Student: Which surface does the binder cover? The target is a HEPN domain-containing protein from a Candidatus Bathyarchaeota archaeon.

Target sequence: MYWIGIGMGSGVCSEAEKVWALRLIREARVDLGLAQQTKSLNEARDLLLMTLRKAELAVSHALGYSEYIDFAIDEAVDAGIGESQPSVRIIMKIREAARRLAALEHVYSKETMLELGESILESANHIVEAVVN

Starting binder: DEERFLELLAAVMENNSEESLRKLADFLESTDPDVVERLERERREKARERRRRRDDDDDDEAELKFAVSMILVRLYMVSQKL

A model of the two together, with the target as the first chain:
């Protein structure tokens, strides 16, 4: 696993990390599309949860040091800069949306869940694009 | 470049104020990406070397602070583009 470990653990947005992040965004968009097509509310929720997890993972790989991302977000909040930085707010929104969806709250309509998924995926894509470009 | 990078990084690791983040971000944006990658790799390798010579958890904390600082600077840079 030298290629994956070394490239991803180097702490830079290496070419491999950029490709991986962009691939995860593409795969998340596929999951979102499948969620739009399914009639089962539970299946749609599961697919949207996968959408959000892949979006979160894509952002983590794009930033580098992915195993430390949760610590960095916590530090930003503790330092009081979480509210002032759009990128931090977006990551926090992704994490919160995933938590709420996983809590199996069935008060969400399919339409509401899809709107959330699209909004979050768009936001994650903006972060990935800003890093890779 | 190495001395400037380490100085700016140390400032972020000590205090992740907007000023310290901005200064490191400016350095990263004004420096050849290949040079930045080399500087990051060398810093990480030095931390790993110290960990091998020391038998305690302080090296894990130093690695954490380095990684967190780099993530915070990149988040700052991204926020300026959004």
């Amino acid at each position: 696993m030298y290629w994956i470990g070394i490239g991803m653990g180097s702490g830079v947005c290496s070419e491999a990390e950029k490709v991986w992040a962009l691939r995860l965004i593409r795969e998340a968009r596929v999951d979102l599309g499948l969620a739009q097509q399914t009639k089962s509310l539970n299946e749609a929720r599961d697919l949207l949860l996968m959408t959000l997890r892949k979006a979160e993972l894509a952002v983590s790989h794009a930033l580098g040091y992915s195993e430390y991302i949760d610590f960095a977000i916590d530090e930003a909040v503790d330092a009081g800069i979480g509210e002032s930085q759009p990128s931090v707010r977006i990551i926090m929104k992704i994490r919160e949306a995933a938590r709420r969806l996983a809590a199996l709250e069935h008060v969400y309509s399919k339409e509401t869940m899809l709107e959330l998924g699209e909004s979050i995926l768009e936001s994650a894509n903006h972060i990935v694009e800003a890093v890779v470009n | 470049d190495e001395e400037r990078f380490l100085e700016l990084l140390a400032a972020v690791m000590e205090n992740n104020s907007e000023e310290s983040l901005r200064k490191l971000a400016d350095f990263l944006e004004s420096t050849d990406p290949d040079v930045v990658e080399r500087l990051e790799r060398e810093r990480r390798e030095k931390a790993r070397e110290r960990r091998r010579r020391r038998d305690d958890d302080d090296d894990d904390e130093a690695e954490l602070k380095f990684a967190v600082s780099m993530i915070l600077v990149r988040l700052y840079m991204v926020s300026q583009k959004l």

Tutor: A largely helical, hydrophobic patch. The binder's fourth helix runs from target Y65, Y68 and F71, past L63 and S87, to H126 and A130, while its third helix meets the loop at target V12. Every structure and outcome here is a computational prediction, with no assay behind it.

Student: What does L64P/L75F do to the binder?

Tutor: It is predicted to weaken binding. Proline, a poor helix former, loses target F71. F75 reaches further, to target A72, I73 and I91, but binder V78 leaves target A130. Either mutation could be responsible.

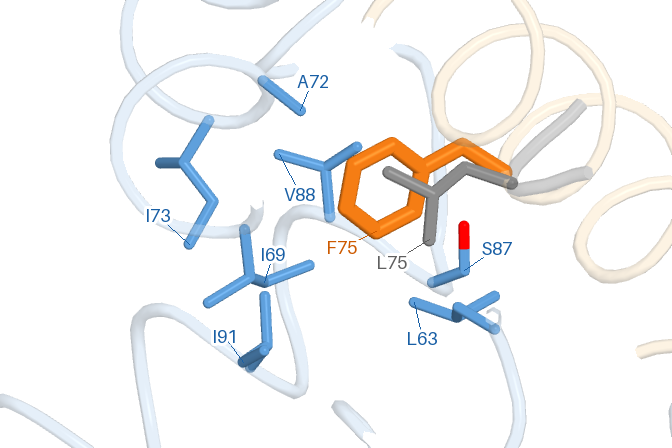
L75F near target L63, V88 and I91, with the old side chain gray, the new one orange and target residues blue. Throughout, dashed lines are the polar contacts of just the one model drawn; the text follows the consensus of the predictions, so the two can differ.

Student: And N16K/E40Q/A67S/R74E?

Tutor: That variant is expected to be a much weaker binder. It docks differently, with E74 forming salt bridges to target R89 and K93. The original hydrogen bonds from binder E40 to target Y65 and from binder R74 to the target L63 backbone are gone, and the new pairings apparently do not compensate.

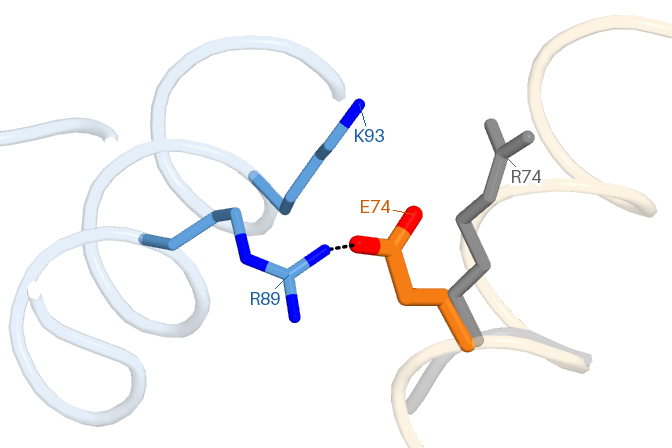
R74E with target R89 and K93, the old binder laid onto the new pose.

Student: How about E40S/R44H/F66V/L75Y?

Tutor: It is predicted to destabilize the complex severely. The binder shifts: S40 and H44 settle against target W3, V66 lacks the phenylalanine's contact with target Y65, and Y75 adds target I91 while binder V78 loses all its partners.

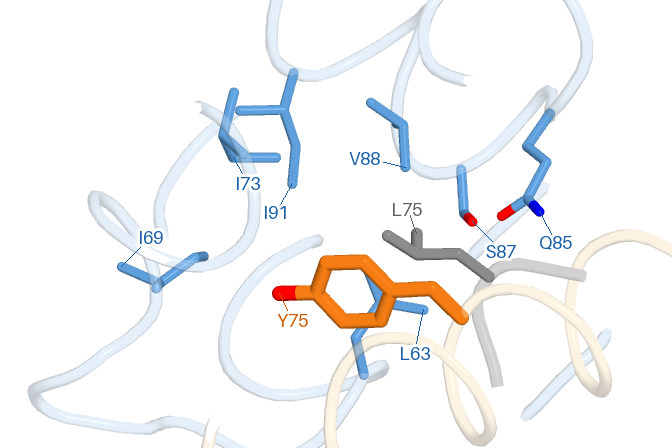
L75Y among target L63, V88 and I91.

Student: What happens with E37L/E40Y/A67E/R74L?

Tutor: It is a far poorer predicted binder. No reliable pose emerges, so I can only infer why. Leucine cannot replace R74's side-chain hydrogen bond, and E67 puts a charge where alanine nestled against target Y65 and Y68.

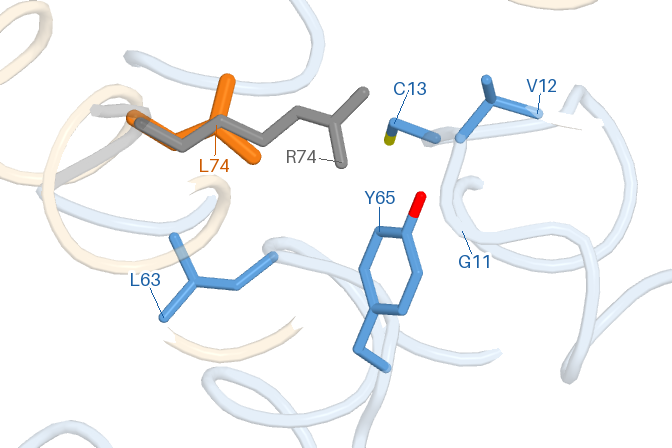
R74L near target L63 and Y65, the variant laid onto the earlier design's pose.

Student: And L72F/R74E?

Tutor: This pair is predicted to diminish binding sharply, again with no dependable placement. Glutamate cannot donate arginine's hydrogen bond to the target L63 backbone, though a bulkier F72 beside target A76 might also contribute.

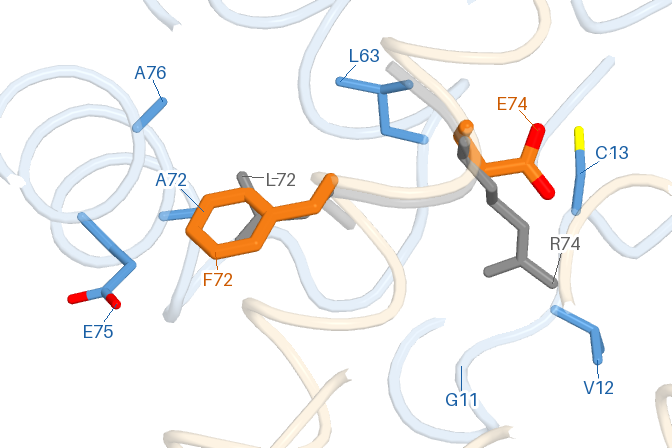
R74E and L72F near target L63 and A76, the variant laid onto the earlier design's pose.

Student: What about F5L/L75F?

Tutor: It is expected to be a weaker binder. Binder position 5 has no lasting target contact with either side chain. F75 adds target I69, I73, S87 and I91, yet binder V78 again loses target A130. That recurrence suggests a ring here nudges the helix out of place.

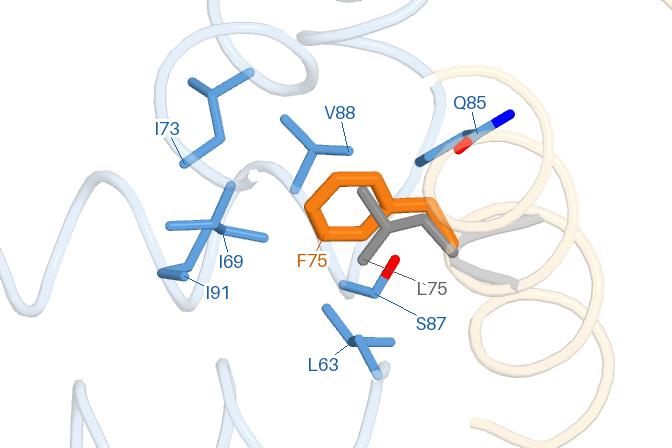
L75F with target L63, I69, I73 and I91.

Student: How does R43G/R44Q/L64R/I71L fare?

Tutor: It is predicted to strengthen binding and becomes the incumbent. L71 keeps isoleucine's contacts with target Y65, Y68 and A72 and adds L63 and I69, perhaps because branching further from the backbone suits this hollow. Q44 gains a hydrogen bond to the target S10 backbone, R64 still lies against target Y68 and F71, and position 43 stays off the interface. No single mutation can take the credit.

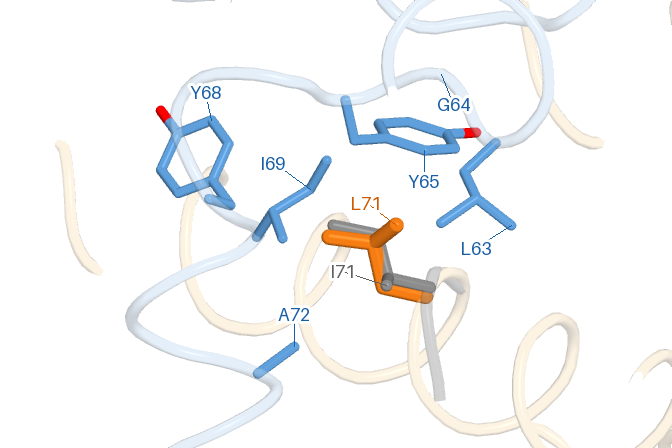
I71L surrounded by target L63, Y65, Y68, I69 and A72.

Student: Building on that, what does Q44L/S79L do?

Tutor: It is predicted to weaken binding greatly. Both mutations remove polar links: Q44's to the target S10 backbone, and S79's to the backbone and side chain of target S87. L79 retains only target P86, and binder L75 also loses its backbone hydrogen bond to target S87.

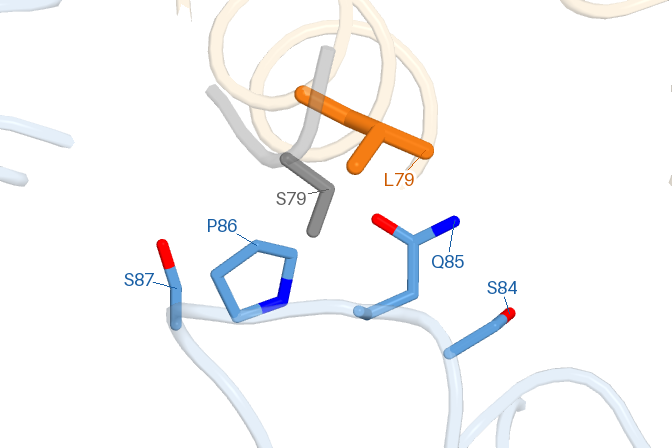
S79L beside target Q85, P86 and S87.

Student: And R64L/M70Q/L71Y/S79D?

Tutor: That is a much poorer predicted binder, with no trustworthy pose to inspect. L64 merely restores the starting residue. Likelier problems are a large polar ring at 71, a charge replacing the serine at 79, or a polar Q70 where methionine met target Y65.

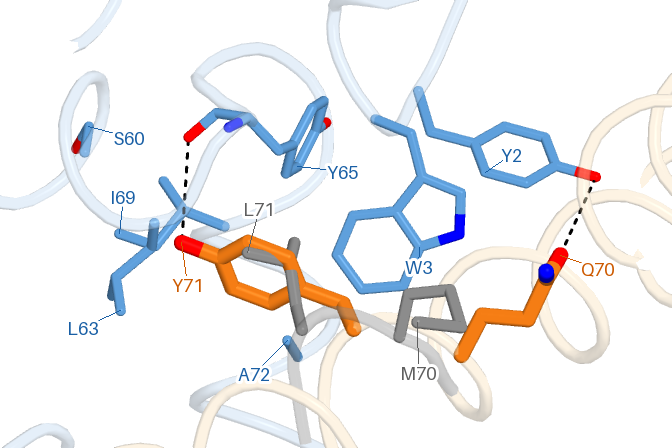
L71Y and M70Q with target L63, Y65, I69 and A72.

Student: What about E37D/E40Q/E63F/L82F?

Tutor: Predicted binding is essentially unchanged, so the incumbent stays. F63 gains target Y65 and Y68, F82 trades target S87 for I90 and I127, and Q40 still hydrogen-bonds to target Y65. However, D37 lets go of target V12, and binder N16 and V68 lose target E75. Gains and losses may cancel.

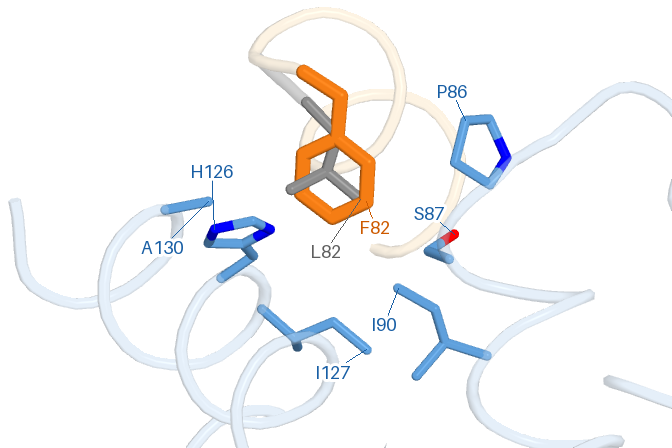
L82F against target P86, I90, H126 and I127.

Student: How about N16K/S17D?

Tutor: This pair is predicted to boost binding and is carried forward as the new incumbent. In this binder loop, asparagine's hydrogen bond to target E75 gives way to lysine resting against target E75 and A79, while D17 just grazes target I81. A positive charge near E75 may help, but no salt bridge appears, and the contacts do not fully explain the gain.

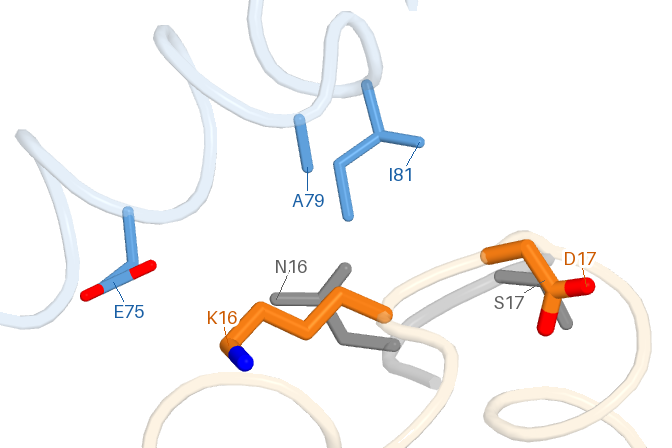
N16K and S17D near target E75, A79 and I81.

Student: What does E37I/E40D/R64Y/Y76M do?

Tutor: It is a poorer predicted binder. I37, D40 and M76 keep target V12, Y65 and Q85 respectively, and Y64 adds a hydrogen bond to target E75. The shorter D40 no longer packs against target Y65, and binder V68 loses target F71, but these modest changes leave the cause unclear.

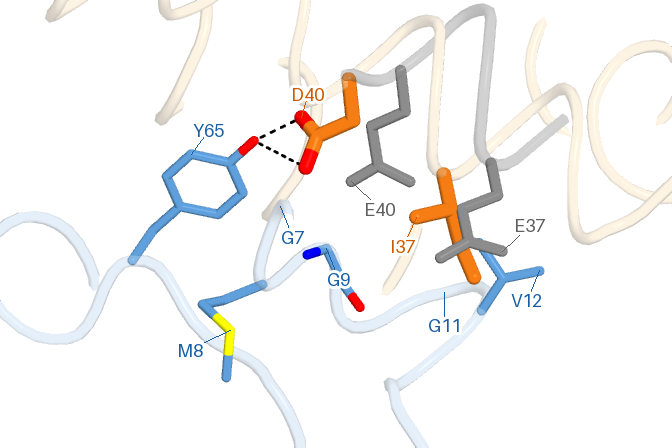
E40D and E37I near target V12 and Y65.

Student: And L21R/L71Y?

Tutor: It is predicted to destabilize the complex markedly, although R21 gains target I81 and a hydrogen bond to target Q85. Y71 loses target Y68, and binder R74 and L75 both lose their hold on target L63. The ring may be wedging the helix away.

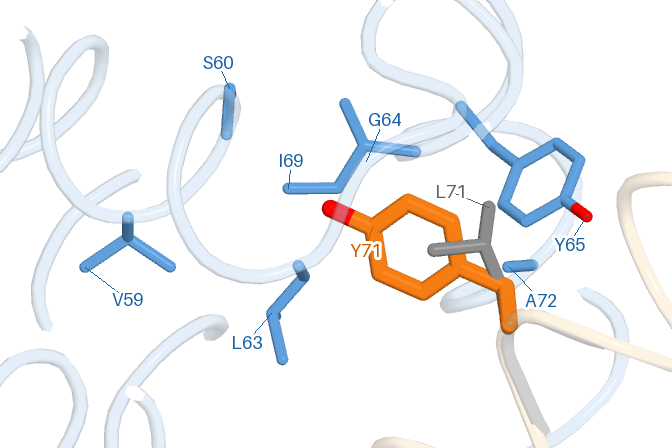
L71Y among target L63, G64, Y65, I69 and A72.

Student: What happens with A47L/Y76V?

Tutor: It is expected to be a weaker binder. Binder position 47 makes no steady target contact either way. Tyrosine at 76 leaned on target Q85, which valine scarcely reaches. That loss, or valine's lower helix propensity, may outweigh new contacts from binder E18 to target I81 and S84.

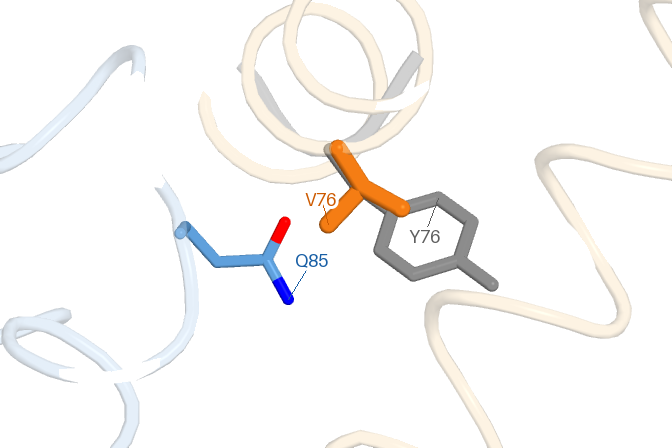
Y76V beside target Q85.

Student: How does A67I/S79E fare?

Tutor: It is predicted to diminish binding heavily. E79 still touches target Q85 and P86 but forfeits the serine's hydrogen bonds to target S87. I67 keeps target Y65 and Y68, yet binder F66 and M70 lose Y65, as though the extra bulk holds them off.

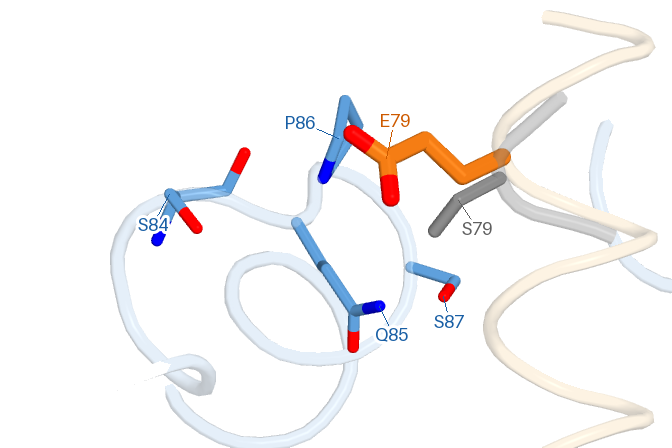
S79E with target Q85, P86 and S87.

Student: And E40I/L71F?

Tutor: Expect a far weaker binder. I40 cannot hydrogen-bond to target Y65 and meets target W3 instead. F71 loses target Y68, binder L75 loses target L63, and binder F66 and M70 part from target Y65. The resemblance to L71Y suggests that ring size matters even without the hydroxyl.

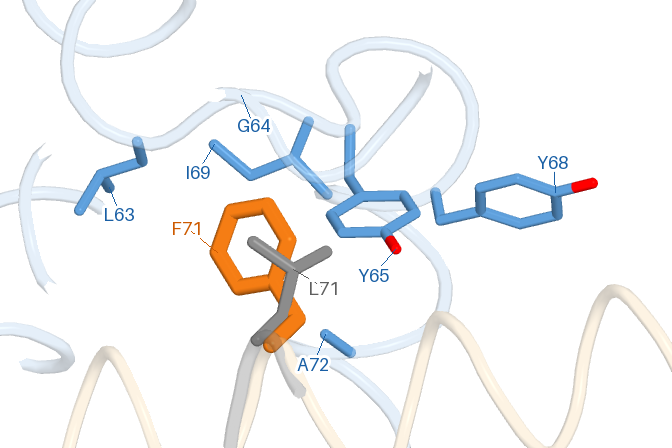
L71F with target L63, Y65, Y68, I69 and A72.

Student: What about R41Q/L71E?

Tutor: It is predicted to weaken binding substantially. R41 only brushed target V12, so suspicion falls on E71, which hardly engages the hydrophobic hollow that leucine filled. Burying a carboxylate there is probably costly. Binder F66 and A67 also lose target Y65, and binder R74 loses its hydrogen bond.

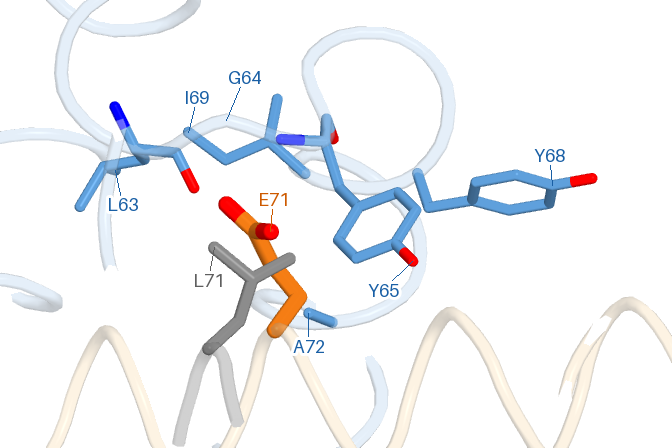
L71E facing target L63, Y68, I69 and A72.

Student: And E18M/E40V/M70I/V78W?

Tutor: That variant is a considerably poorer predicted binder. M18 gains target I81 and I70 keeps target Y65, but V40 gives up the hydrogen bond to Y65. W78 leaves target S87 and reaches A62, L63 and V131, while binder K81 detaches from target A130, possibly displaced by the tryptophan.

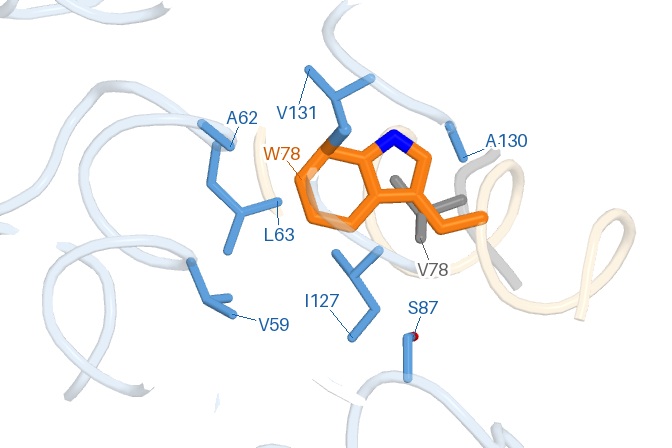
V78W among target A62, L63, I127 and V131.

Student: Which design comes out best overall?

Tutor: The one carrying N16K/S17D/R43G/R44Q/L64R/I71L. It is expected to be a stronger binder than the starting design, and its interface is modelled with confidence.

Final binder: DEERFLELLAAVMENKDEESLRKLADFLESTDPDVVERLEREGQEKARERRRRRDDDDDDEAERKFAVSMLLVRLYMVSQKL

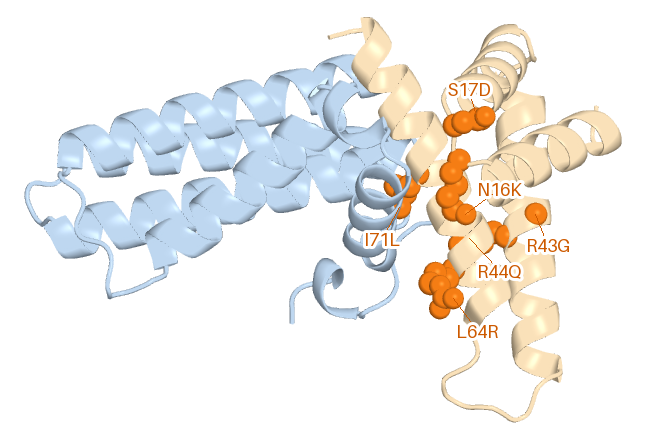
The whole final complex, target pale blue and binder pale orange, with side chains that differ from the start as orange spheres.

Student: So what does this target want from a binder?

Tutor: The predictions favor compact aliphatic side chains along the fourth helix, though mutations always came in groups, so individual roles are inferred. Binder L71 fills the hollow lined by target L63, Y65, Y68, I69 and A72, L75 covers target L63 and V88, and V78 meets target S87 and I127. A small A67, with F66 and M70, suits target Y65.

Around that core, they favor polar anchors: binder S79 to target S87, R74 to the target L63 backbone, and a glutamate or perhaps glutamine at 40 to target Y65. At the edges, the favored design has Y76 against target Q85 and the K16/D17 pair near target E75 and I81, while position 82 seems to tolerate leucine or phenylalanine.

They argue against aromatic rings at binder positions 71, 75 and 78, a negative charge at 71, and replacing S79 or R74. Extra contacts from a bigger side chain are a poor bargain when its neighbours lose theirs.